Engineer: The target is the HTH-type transcriptional regulator CymR from Atribacterota: MKGIVSLSEASLLALHSMVLLAQHDSGPLTIKQMAEKTASSEAHLSKVMQRLAKINLVDSIRGPNGGFYLKNPIELVTLLDIYQAIEGPLEEGSCFNKNGVCPFKNCIFGGLIDKMRHEFRQYLSSKTLKDLVEKSQSDR

The starting nanobody is: QLQLVESGGGLVQAGGSLRLSCTASGSALRIGWFRQGPGKEREFVAVILWANGKPYYVDSVKGRFTISRDNAKNTLYLQMNSLKSEDTAVYYCAARIPDGRIDFYWGKGTRVTVSS

Modelled complex:
Amino acid sequence: MKGIVSLSEASLLALHSMVLLAQHDSGPLTIKQMAEKTASSEAHLSKVMQRLAKINLVDSIRGPNGGFYLKNPIELVTLLDIYQAIEGPLEEGSCFNKNGVCPFKNCIFGGLIDKMRHEFRQYLSSKTLKDLVEKSQSDR
Amino acid sequence: QLQLVESGGGLVQAGGSLRLSCTASGSALRIGWFRQGPGKEREFVAVILWANGKPYYVDSVKGRFTISRDNAKNTLYLQMNSLKSEDTAVYYCAARIPDGRIDFYWGKGTRVTVSS
Repeated sequence: MKGIVSLSEASLLALHSMVLLAQHDSGPLTIKQMAEKTASSEAHLSKVMQRLAKINLVDSIRGPNGGFYLKNPIELVTLLDIYQAIEGPLEEGSCFNKNGVCPFKNCIFGGLIDKMRHEFRQYLSSKTLKDLVEKSQSDR
Repeated sequence: QLQLVESGGGLVQAGGSLRLSCTASGSALRIGWFRQGPGKEREFVAVILWANGKPYYVDSVKGRFTISRDNAKNTLYLQMNSLKSEDTAVYYCAARIPDGRIDFYWGKGTRVTVSS
């Protein structure tokens, strides 16, 4: 769904990358390894990882055995944390007006946009990386 | 402005129990417990998600520790049973708030000493 709640390619890449790091148990992952597994360009992924590092979701180690790793326990990282690192705070704004100015005193959608934003935020804040790792692995 | 006040630490013999509490003033997305043992780095112990009340624990305390929250009192509890000498640490209450930060806001800590 485009236009109501932003879920960019960068956000999706950030979410997948964080899950990859959470599943990996043998040290850091390089940009090359992560780009291969996400079928993304190294340039795009590197930019996403730098944004995640800026807010302390990931960190990196230099050198031949280096790469990226999670900075926090996976139980403490919600999907909302990851989303907001890329998209900024998930807060109320104007409906479809990118400049944040609505020409109407009353919302022509009757509050629908705020309700959908609230439900999206509630879902993202109720899921952690721990939950995603367990769901993406074998049920046995 | 968020403030966290821990209490309930003390000296207890191995196999004993303690209940820690943390009272928060202000809004928090997530409140949890960390601990720092002698000569060790601070480690995650338990957290409870505010959105749905789901608890998470580090493996070493599963089955022995129980985290819970009293929303009316804005208070977080950690019931610690079957304590071991390895549980000796300063226990910190920590919270995230809805400001976009990933870092925790920390309490002063409460000391737990488990004698063998």

Analyst: Every structure and outcome here is a model's plausible guess, not a measurement.

Engineer: What does R30S do in the binder?

Analyst: It is predicted to bind more tightly and becomes the template. R30 hydrogen-bonds to target T78 and the L76 backbone and forms a salt bridge with D81. Serine makes no lasting contact, while binder I102 gains packing against target N72. Perhaps accommodating the long, charged arginine costs more than its bonds return.

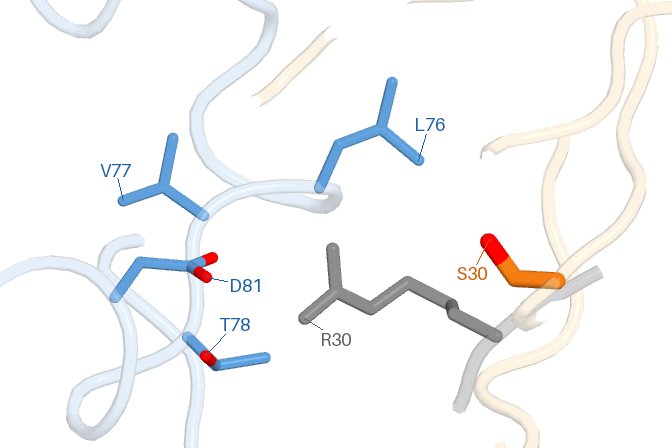
R30S beside target L76, T78 and D81, with the old side chain gray, the new one orange and target residues blue. These views use one predicted model apiece and draw its polar contacts as dashes; only those that persist from model to model count as bonds in the text.

Engineer: And A28P+I102Y?

Analyst: The calculation favors the pair, so both are kept. Position 28 has no steady contact either way. Y102 retains packing against target L57, N72 and D81, adds I55, L76 and V77, and trades a backbone hydrogen bond with I55 for a bond to the L76 backbone. Binder L29 also settles against target T78 and S125. The larger ring plausibly contributes, but neither substitution is tested alone.

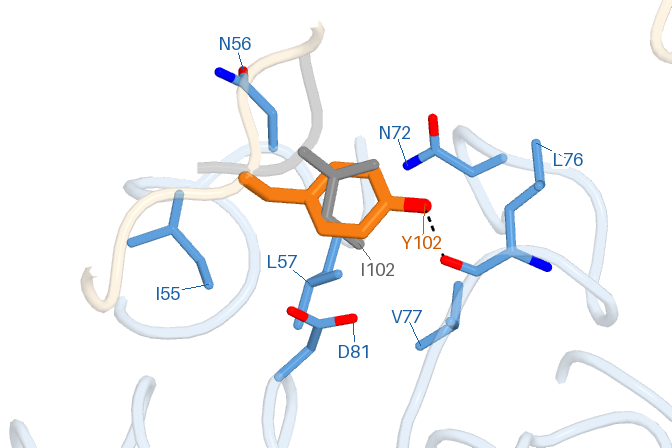
I102Y among target I55, L57, N72, L76, V77 and D81.

Engineer: What about A51S?

Analyst: It is expected to hurt. Alanine rests against target S125 and S126, whereas serine hydrogen-bonds to the S125 backbone. Binder V47 and F104 also lose contact with target E75 and L76, respectively. The new bond apparently cannot repay the lost packing.

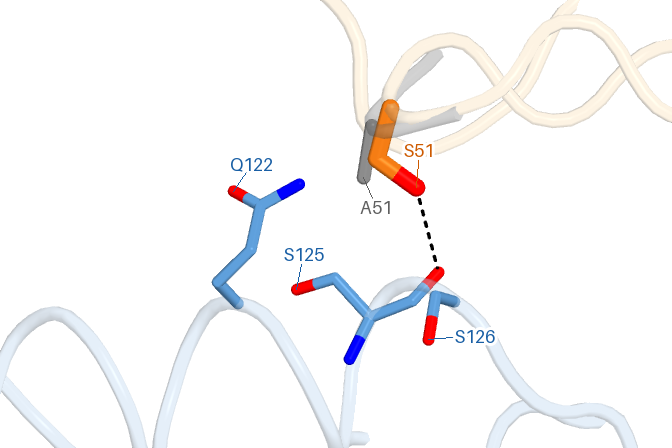
A51S near target S125 and S126.

Engineer: And A51G, at the same position?

Analyst: That mutant is predicted to bind more weakly. Glycine loses alanine's contacts, and binder N52 stops packing against target S126. Both variants suggest that a small nonpolar side chain suits this spot, and A51 stays.

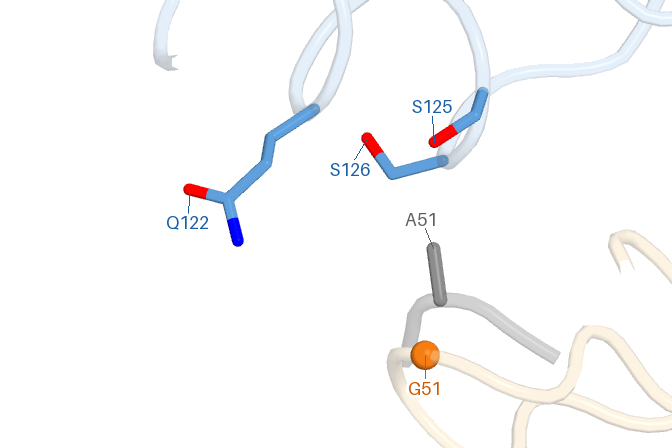
A51G near target S125 and S126.

Engineer: How does L29I fare?

Analyst: It is inferior by the score. Leucine lies against target T78 and S125, while isoleucine touches L80 instead. Branching closer to the backbone probably fits this surface less well.

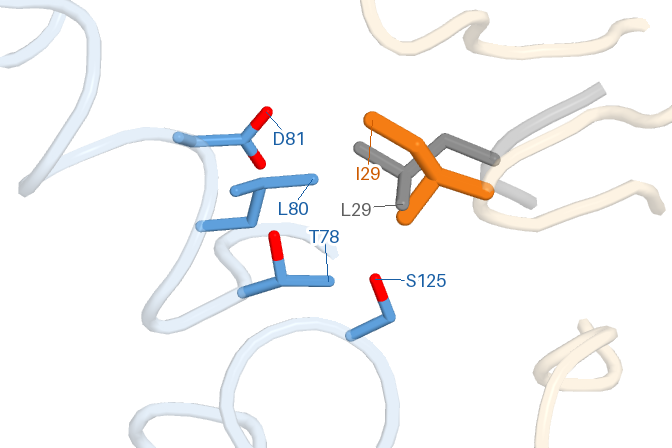
L29I with target T78, L80 and S125.

Engineer: What happens with Y56R?

Analyst: It is computed to be strongly unfavorable. Tyrosine packs against target E75, T128, K130 and D131 and hydrogen-bonds to T128 and D131. Arginine offers only a salt bridge with D131. Binder S30, F34 and R96 gain contacts, but L29 and F44 lose some. One charge pair seems a poor substitute for the broad ring and its hydroxyl.

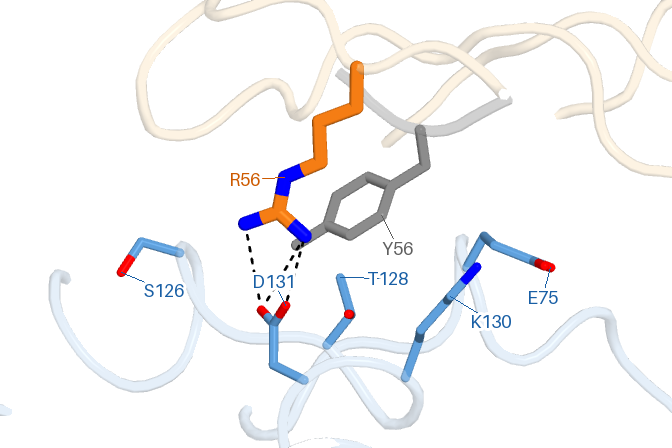
Y56R with target E75, T128, K130 and D131.

Engineer: What about N52D?

Analyst: Binding is predicted to be much weaker. Asparagine packs against target S126 and hydrogen-bonds to its backbone. With aspartate, the model cannot place the binder reliably, so there are no new contacts to read. Replacing an amide that can donate a hydrogen bond with a charged acceptor may be the cause.

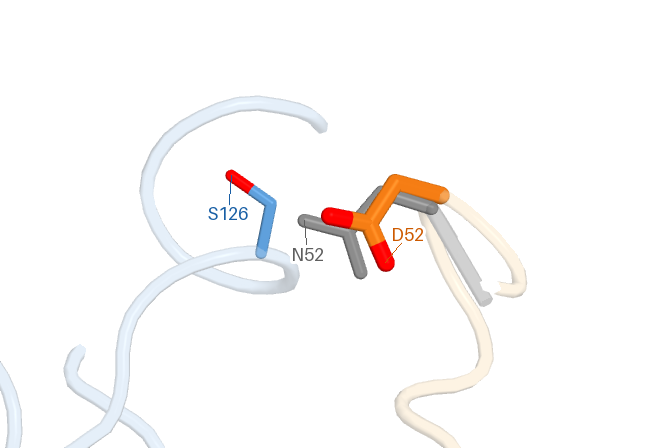
N52D beside target S126.

Engineer: And L49I+Y56W?

Analyst: The calculation heavily disfavors it. In the template, L49 rests on target S126 and T128, and Y56 shares T128. The mutant has no trustworthy binding geometry. Altered branching, a bulkier ring or the missing hydroxyl could be responsible.

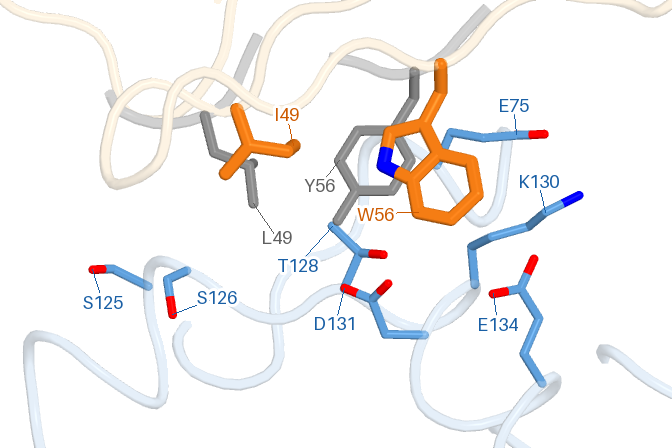
L49I+Y56W with target E75, S126, T128, K130 and D131.

Engineer: What does L49S do?

Analyst: It is expected to hurt badly. Serine gives up leucine's packing against target S126 and T128, and binder Y102 loses packing against target L76 and V77. Leucine's nonpolar bulk may help seat the wider interface.

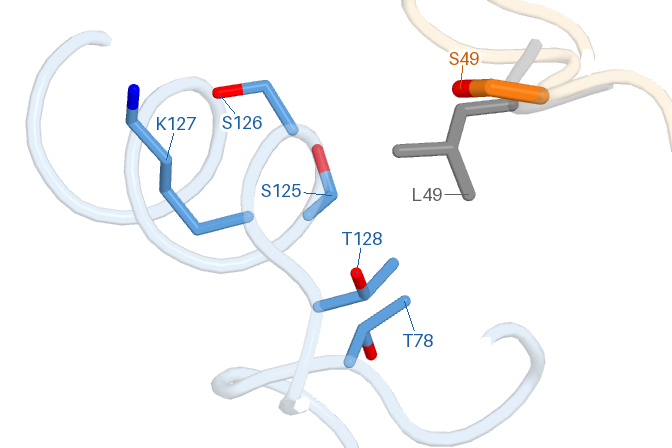
L49S near target S126 and T128.

Engineer: How about Y102R?

Analyst: It is far inferior by the score. Tyrosine covers the target patch around L57, L76 and V77, while the arginine mutant cannot be docked with confidence. Although target D81 offers an opposite charge, this partly nonpolar patch seems better suited to a ring or to the original isoleucine.

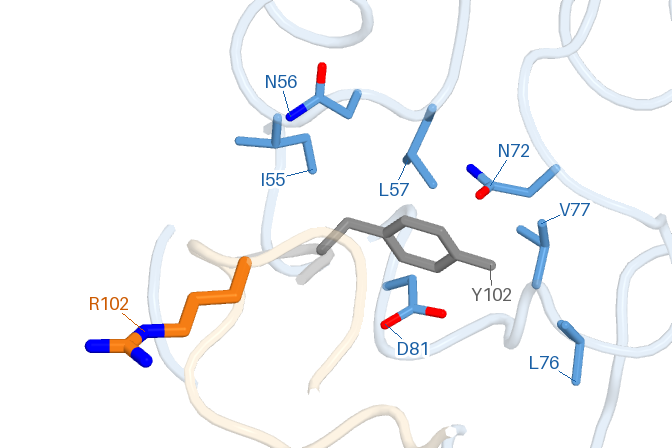
Y102R among target L57, N72, L76, V77 and D81.

Engineer: And V47I+Y56W?

Analyst: This pair is predicted to bind much more weakly. V47 touches target E75 and L76 in the template, but the mutant's placement is too uncertain to assign contacts. Both pairs containing Y56W fare poorly, which casts suspicion on tryptophan without isolating it.

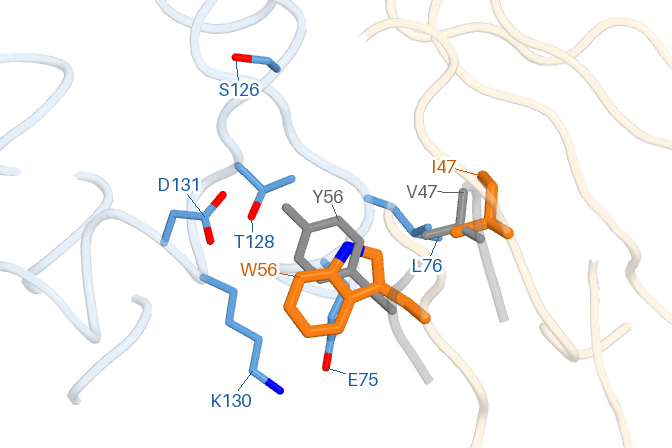
V47I+Y56W with target E75, L76, T128, K130 and D131.

Engineer: What happens with R96K?

Analyst: It is computed to be favorable and joins the template. Lysine keeps the salt bridge with target D81, packs against that residue, and hydrogen-bonds to the L76 backbone. Binder L29 gains target L80, although binder V47, Y102 and F104 each lose a packing contact. The compact charged tip may fit here better than arginine's broad one.

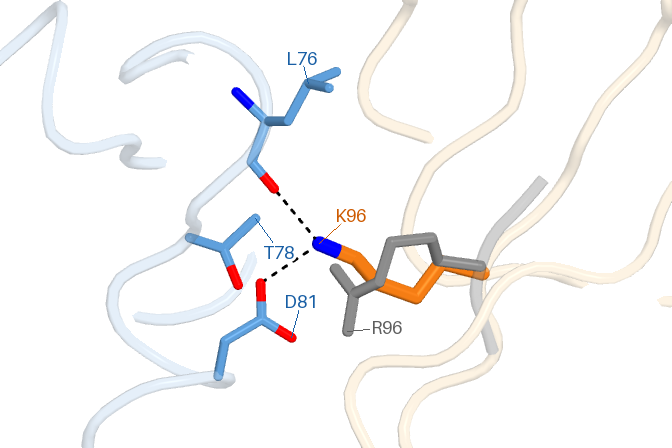
R96K beside target L76, T78 and D81.

Engineer: What about D99L?

Analyst: It is disfavored by the calculation. Aspartate only grazes target Q84 and P89, while leucine packs against P89. Binder R101 and Y102 gain contacts around target I55 and N56, but binder L29 loses target T78, L80 and S125. The gains seem to come at the expense of more useful packing.

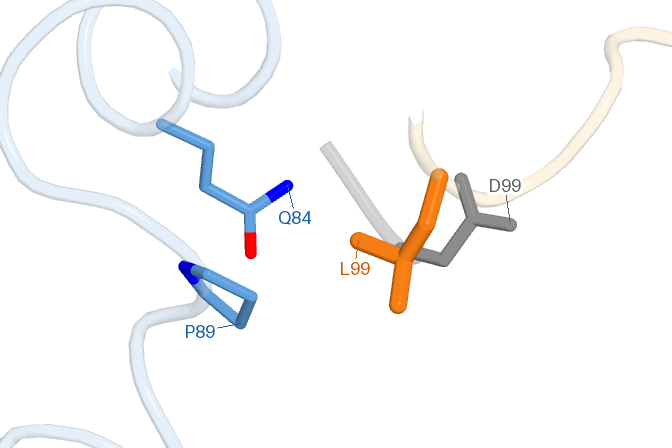
D99L near target Q84 and P89.

Engineer: And S30M+P55T?

Analyst: Predicted binding is essentially unchanged, so the template stays. Unlike serine, M30 reaches target L76, and binder Y56 regains a hydrogen bond to target T128. Position 55 makes no steady contact in either form. The contacts don't explain why these gains bring no benefit.

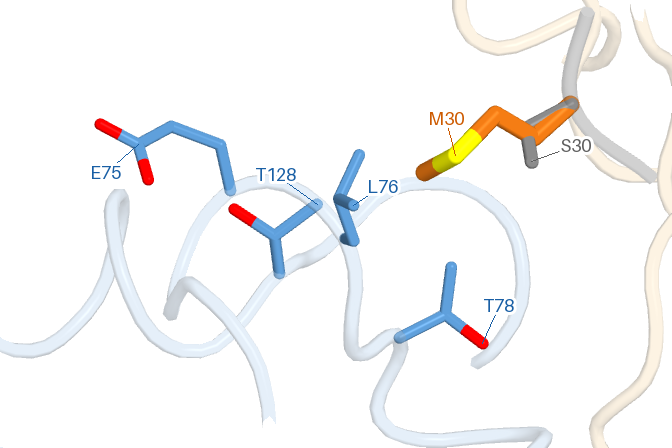
S30M with target L76 and T78.

Engineer: How does L29F+L49I fare?

Analyst: It is expected to hurt greatly. F29 keeps target L80 and S125 but loses T78, while I49 keeps target T128 but loses S126. Binder A51 also loses its backbone hydrogen bond to target Q122. Leucine's shape may matter at both positions, though the two effects cannot be separated.

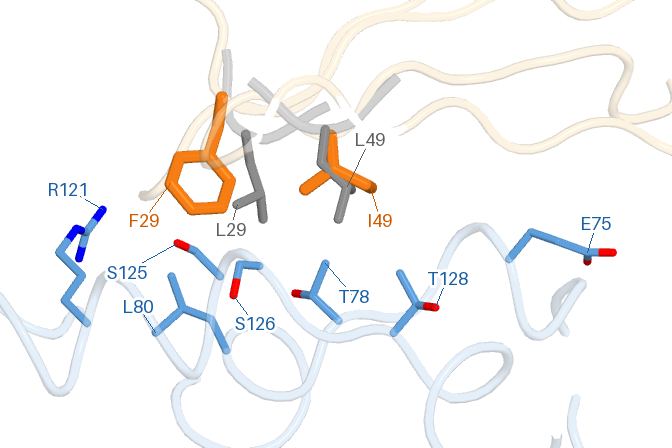
L29F+L49I with target T78, L80, S125, S126 and T128.

Engineer: Which design comes out best overall?

Analyst: The one carrying A28P+R30S+R96K+I102Y, which is predicted to bind far more tightly than the start, with a confidently modelled interface: QLQLVESGGGLVQAGGSLRLSCTASGSPLSIGWFRQGPGKEREFVAVILWANGKPYYVDSVKGRFTISRDNAKNTLYLQMNSLKSEDTAVYYCAAKIPDGRYDFYWGKGTRVTVSS

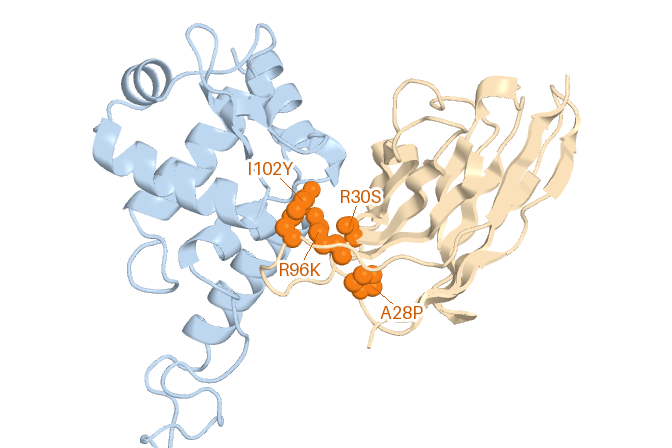
The whole final complex, with the target pale blue, the binder pale orange and the side chains of A28P+R30S+R96K+I102Y as orange spheres.

Engineer: What does this target want from a binder?

Analyst: The predictions favor two binder tyrosines that combine packing with hydrogen bonding: Y56 against target E75, T128, K130 and D131, and Y102 against target L57, N72, V77, D81 and the L76 backbone. Lysine suits binder position 96, opposite target D81. Along target S125 to T128, they favor leucines at binder positions 29 and 49, alanine at 51 and a neutral amide at 52. Binder F34, F44 and V47 surround target L76, and binder K54 pairs with target D131, though none of these is varied alone.

The predictions disfavor arginine at binder positions 30, 56 and 102, aspartate at 52, serine at 49, serine or glycine at 51, isoleucine at 29, leucine at 99, and probably tryptophan at 56. A new hydrogen bond or salt bridge is not expected to be enough when it replaces a side chain's well-fitted packing.